# Reviewing a minibinder against a pineapple DUF4219 protein

The starting design was a helical minibinder of 77 residues, set against a DUF4219 domain-containing protein from Ananas comosus var. bracteatus, possibly a single domain of it. All structures and binding effects described here were computed, and none was measured.

Target: MALNRMIQPQLPKFTGKNFDYWSIQIKCLFSSQKLWDIVKDGFKDVTDSEFEILTAAKKEALKDCRKKDRKALFFLYQAVDEAIFERLSNAKIAKEAWDMLERVIEVQIK

Starting design: QRYRFSDRRFELFLEIVEDDDTSIGEIEMLLAQFLFRIGGPERSEELIEFFQENIRDFPGGNPRRIIRFFFYKLRRQ

This is the structural model for those sequences.
Amino acid sequence: MALNRMIQPQLPKFTGKNFDYWSIQIKCLFSSQKLWDIVKDGFKDVTDSEFEILTAAKKEALKDCRKKDRKALFFLYQAVDEAIFERLSNAKIAKEAWDMLERVIEVQIK
Amino acid sequence: QRYRFSDRRFELFLEIVEDDDTSIGEIEMLLAQFLFRIGGPERSEELIEFFQENIRDFPGGNPRRIIRFFFYKLRRQ
């Protein structure tokens, strides 16, 4: 494993201040990883029984959405402090966590 | 004990790295981000070196198994 090839983690940490600046930085990360669309638009997930009746092509597309979503959610959770994380931790998909974060900021306008 | 990290973040991390379609490069990137979060700027190099020592003890081993074993040990400290 080449862990030292990662230049110091460059994830900005949101602490409840300067959301506009932080969000620009995190959106750049999501775009560079091809994740911003899944965060911005979300995706429609299905139950296990609904998944089983999908065509092979639709199963593959949904698996890709789920994979991108899990990765985006991971990065988002790493980019916020513990207090903010606790408020987002019940999100089921990355879009939900992002929307919760925006609502948190609207309520906490100084 | 010595390194605190939430079960929610850890379960999400494991879900991603244990997916068969997750490449070794992705696993390495995600692991580095997670270690830096739990160790911070002061302890992440120490954590990375500790993990690399565990790789050396399991030559040719499955990276996913090495990761599980490492975090199992880390939590028991």

The binder's first two helices lay across a helical face of the target. From helix 1, R8, R9, L12, F13, E15 and I16 covered target R70, L73, F74, Y77 and F85. From helix 2, M29, L30, Q33 and F34 gathered around target F74 and F75. Binder R9 and R37 formed salt bridges with target E82, and binder E26 with target K71. Helices 2, 3 and 4 also met the target's N-terminal loop around M1 and L3.

## Step 1: I16V and E26R

Together, I16V and E26R were predicted to be severely damaging, and no reliable pose emerged. In helix 1, I16 had rested against target R70 and F74, and valine has less reach. In helix 2, arginine turned the salt-bridge partner of target K71 into a like charge. Repulsion is a plausible cause, but neither mutation was tested alone.

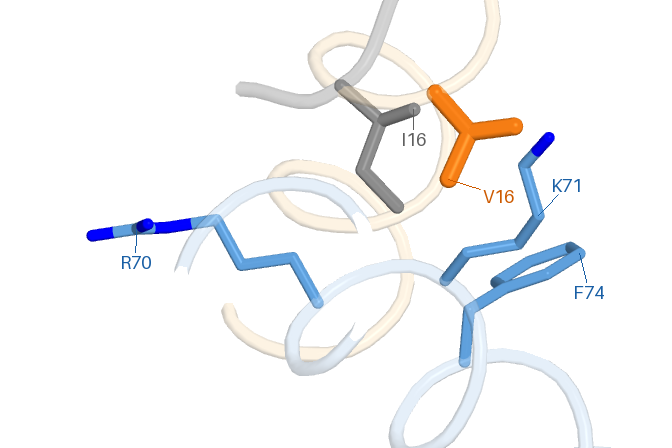
I16V near target R70, K71 and F74, with the old side chain gray, the new one orange and target residues blue. In every panel, a dashed line is a polar contact in that particular model; some don't hold up in repeat predictions, and the text doesn't count them.

## Step 2: P41D

The loop mutation P41D was expected to hurt binding. Neither residue had a lasting contact with the target, yet binder S6 lost target F85 and binder E15 lost target R70. Removing a rigid proline may have altered the loop, though the contacts do not establish a cause.

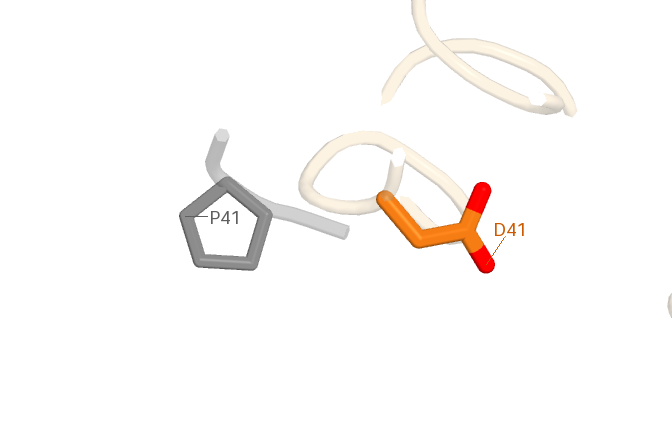
P41D, with the old binder laid onto the new pose and no target residue close enough to draw.

## Step 3: R8P

With R8P in helix 1, the design was predicted to bind worse. Arginine had lain against target Y77 and F85 and hydrogen-bonded to the backbone of target S89 and A91. Proline kept only F85, and the pose shifted. New contacts with target K67 and K71 apparently did not compensate for losing a long hydrogen-bond donor.

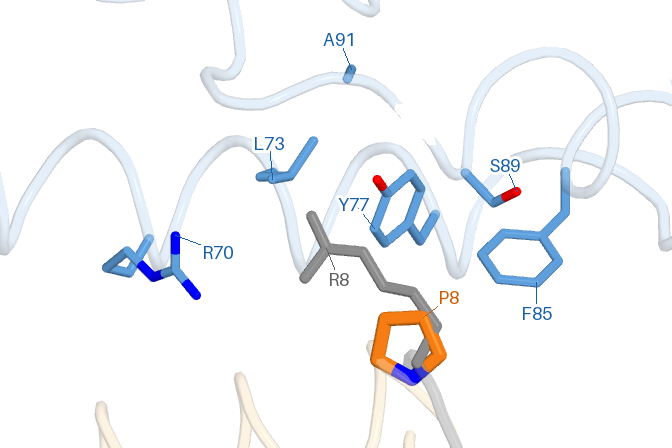
R8P beside target Y77, F85, S89 and A91.

## Step 4: R9K and L30Y

The pair R9K and L30Y was predicted to be advantageous and was carried forward. In helix 1, lysine retained the contacts with target Y77 and F85 and the salt bridge to E82, while giving up arginine's backbone hydrogen bonds. In helix 2, tyrosine met target K71, F74 and F75, as leucine had, and binder I16 gained K71. A broad ring may suit this aromatic patch, but the credit cannot be divided.

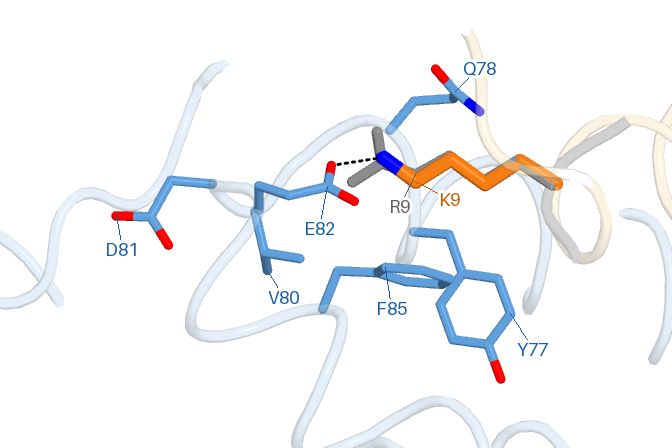
R9K among target Y77, V80, E82 and F85.

## Step 5: F13Q, D21W and L35F

Combining F13Q, D21W and L35F was predicted to destabilize the complex greatly, leaving its arrangement uncertain. Glutamine removed a helix 1 ring that had touched target F74. Tryptophan removed a loop carboxylate that, in the best design so far, paired with target K67. L35 in helix 2 had no regular target contact. Either lost interaction, or crowding within the binder, could be responsible.

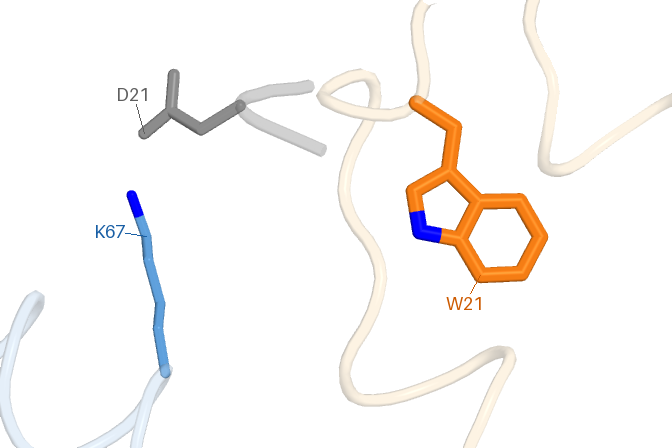
D21W near target K67, with the variant laid onto the earlier design's pose.

## Step 6: F5R

On its own, F5R was predicted to be very harmful, and the binder could not be placed with confidence. This loop phenylalanine had no consistent target contact, so the interface offers no explanation. Its ring may have supported the binder's own fold.

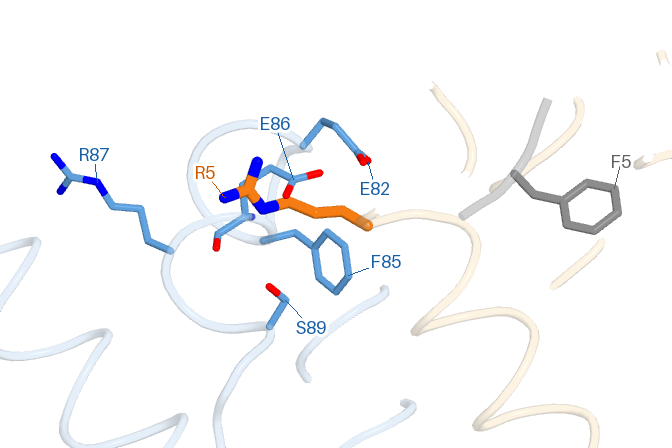
F5R near target E82, F85, E86 and S89, with the variant laid onto the earlier design's pose.

## Step 7: Q33I

Q33I in helix 2 was predicted to stabilize the complex, and the variant became the best design so far. Glutamine had touched target L11 and F74. Isoleucine gave up L11, kept F74 and reached P9, F75 and Q78. These surroundings are largely nonpolar, so a branched hydrocarbon probably fitted better than an amide, which is costly to bury without hydrogen-bond partners.

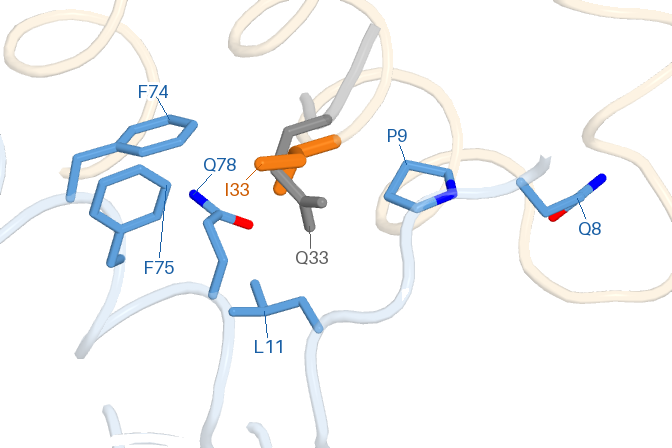
Q33I among target P9, L11, F74, F75 and Q78.

## Step 8: R37I

R37I, one turn further along helix 2, was expected to hurt badly. Arginine had hydrogen-bonded to the backbone of target L11 and Q78, despite the nearby positive charge of target K13. Isoleucine merely leaned against Q78, while binder M29 lost target F75 and binder I33 lost Q78. The hydrogen bonds seem to have mattered more than relief from a like charge.

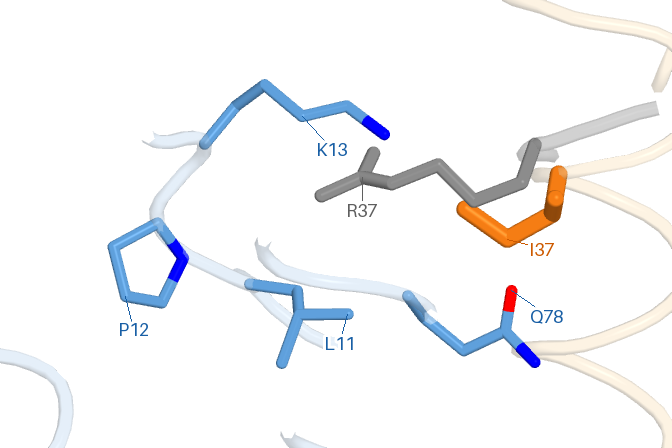
R37I near target L11, K13 and Q78.

## Step 9: F34N, R43F and I66T

A variant with F34N, R43F and I66T was predicted to bind far worse and had no dependable pose. Only F34, in helix 2, had been in regular contact, against target F74, which a small polar asparagine would cover poorly. The mutations in the loop at R43 and in helix 4 at I66 could also have disturbed the fold.

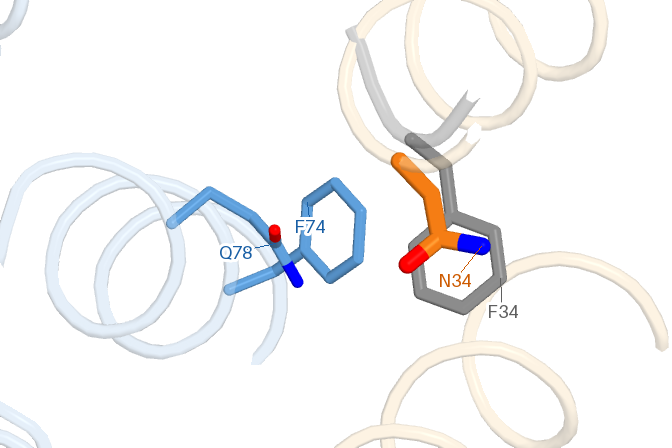
F34N beside target F74 and Q78.

## Step 10: F5R with I33 present

F5R, now made in the design carrying I33, was predicted to be highly damaging, as before. Again the placement was uncertain, with no lost contact at that position to account for it. The repeat suggests an indirect role for the phenylalanine, or a poor setting for a positive charge.

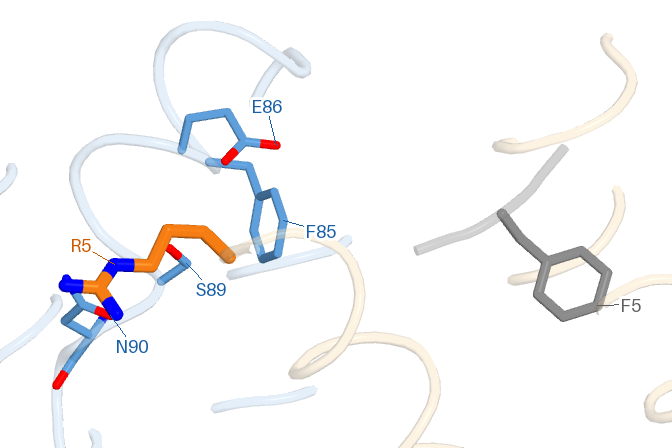
F5R near target F85, E86, S89 and N90, with the variant laid onto the earlier design's pose.

## Step 11: I55L and P63D

I55L and P63D were predicted to be tolerated, with no clear gain, and were not kept. The original residues, in helices 3 and 4, had only grazed target M1, and neither replacement held that contact. These light touches at the target's terminus probably contributed little.

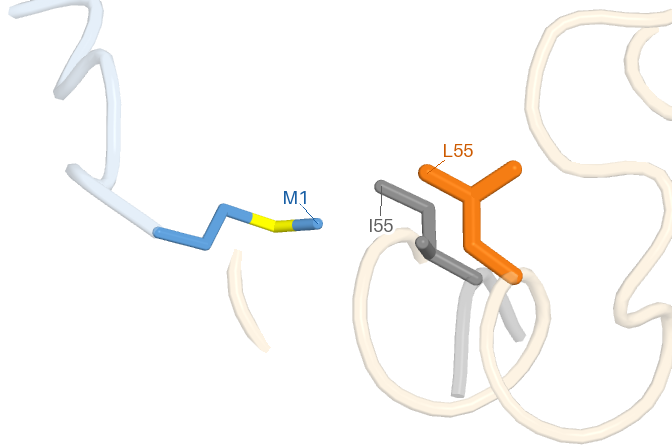
I55L near target M1.

## Step 12: I16L, T22I and R43F

The combination of I16L, T22I and R43F was expected to hurt substantially. Leucine preserved isoleucine's contacts with target R70, K71 and F74, and neither loop position engaged the target steadily before or after. However, binder E28, M29 and L31 lost target M1, F75 and L3, respectively. The newly hydrophobic loop residues may have unsettled helix 2, though no mutation was isolated.

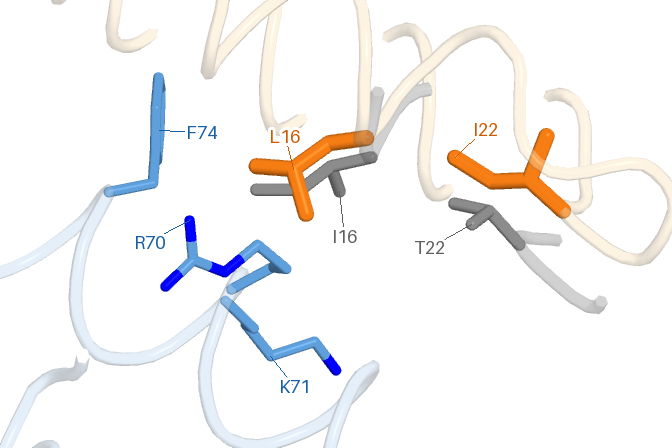
I16L and T22I, with target R70, K71 and F74.

## Step 13: I16W and I48S

Making I16W with I48S was predicted to destabilize the complex severely, and no trustworthy pose remained. Tryptophan may have been too bulky for the space beside target R70, K71 and F74. I48, in helix 3, had no steady target contact at this stage, but serine could have weakened the binder's core.

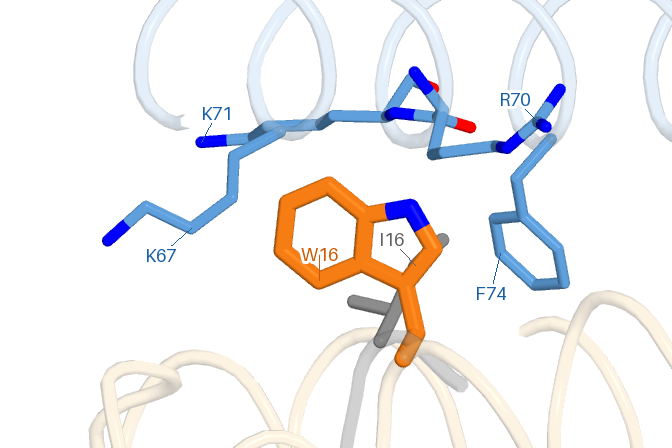
I16W near target K67, R70, K71 and F74.

## Step 14: L12T, E15Q and L35W

L12T, E15Q and L35W were jointly predicted to be harmful. In helix 1, threonine kept target L73, F74 and Y77 but lost R70, while glutamine still touched R70 without an opposing charge. Tryptophan lost leucine's faint contact with target L3, and other binder contacts with target M1, Q8 and P9 disappeared. A hydroxyl in a hydrophobic patch, the lost charge or the added bulk could each have contributed.

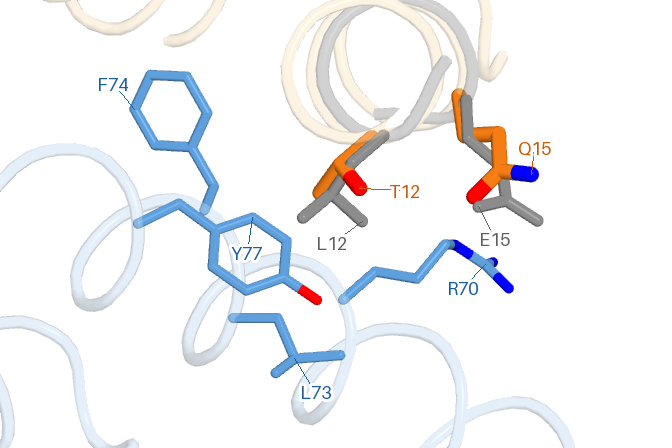
L12T and E15Q against target R70, L73, F74 and Y77.

## Step 15: K9R, L12V and I16L

The helix 1 mutations K9R, L12V and I16L were predicted to be helpful and were all adopted. The restored arginine kept lysine's contacts with target Y77, E82 and F85, and L16 kept those of isoleucine. Valine held target L73, F74 and Y77 but released R70, which formed a salt bridge with binder E15. Binder R37 also gained a hydrogen bond to target Q78.

Valine resembles threonine in shape but lacks its hydroxyl, so it may have suited the patch better, although the accompanying mutations differed. The result also suggests that I16L alone did not account for step 12.

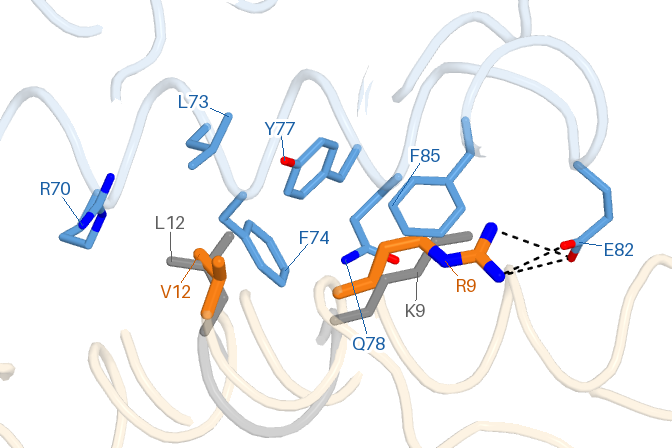
L12V and K9R, with target R70, L73, F74, Y77, E82 and F85.

## Step 16: I48V

I48V in helix 3 was predicted to be harmless but no real improvement, and it was left out. Valine picked up a contact with target L3, and binder A32 and F34 gained target M6 and F74. Additional contacts thus did not guarantee better predicted binding.

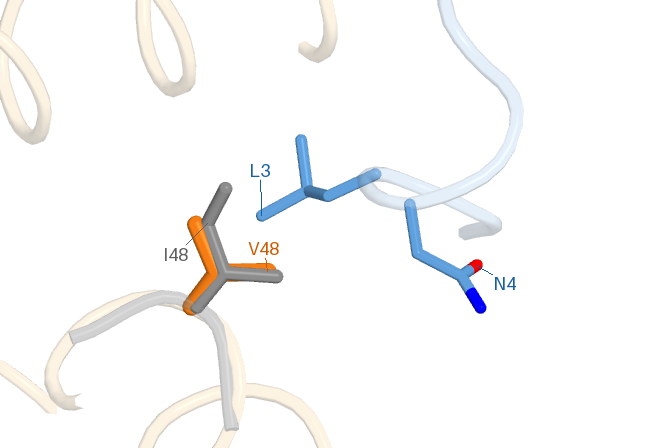
I48V near target L3 and N4.

## What this target wants

The best design overall came from step 15 and differed from the start by L12V, I16L, L30Y and Q33I. It was predicted to bind far better than the starting design, with a confidently modelled interface.

Final design: QRYRFSDRRFEVFLELVEDDDTSIGEIEMYLAIFLFRIGGPERSEELIEFFQENIRDFPGGNPRRIIRFFFYKLRRQ

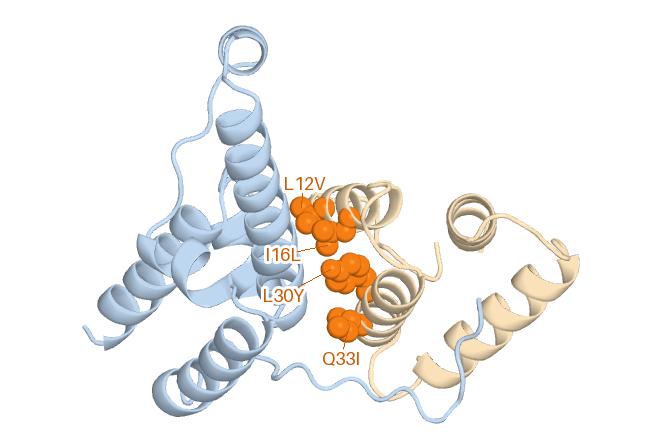
The final complex, with the target pale blue, the binder pale orange and side chains that differ from the start as orange spheres.

The predictions favor hydrophobic coverage of target F74 and its neighbors L73, F75 and Y77. In the binder, this came from medium-sized aliphatic residues at 12, 16 and 33, rings at 13 and 30, and M29. Isoleucine at 33 was the only gain traced to a single mutation.

Around that center, the predictions favor long basic side chains: arginine at binder position 8 against target Y77 and F85, arginine or lysine at 9 for target E82, and arginine at 37 to hydrogen-bond with target Q78. Acidic binder residues at 15 and 26 complemented target R70 and K71. Contacts from helices 3 and 4 to the target's N-terminus appeared more adjustable.

The clearest mutations to avoid, by prediction, are R8P, R37I, F5R and P41D, the last two despite lacking steady target contacts. Polar residues at binder positions 12, 13 or 34, tryptophan at 16 and a positive charge at 26 also deserve caution, although each was tested only alongside other mutations.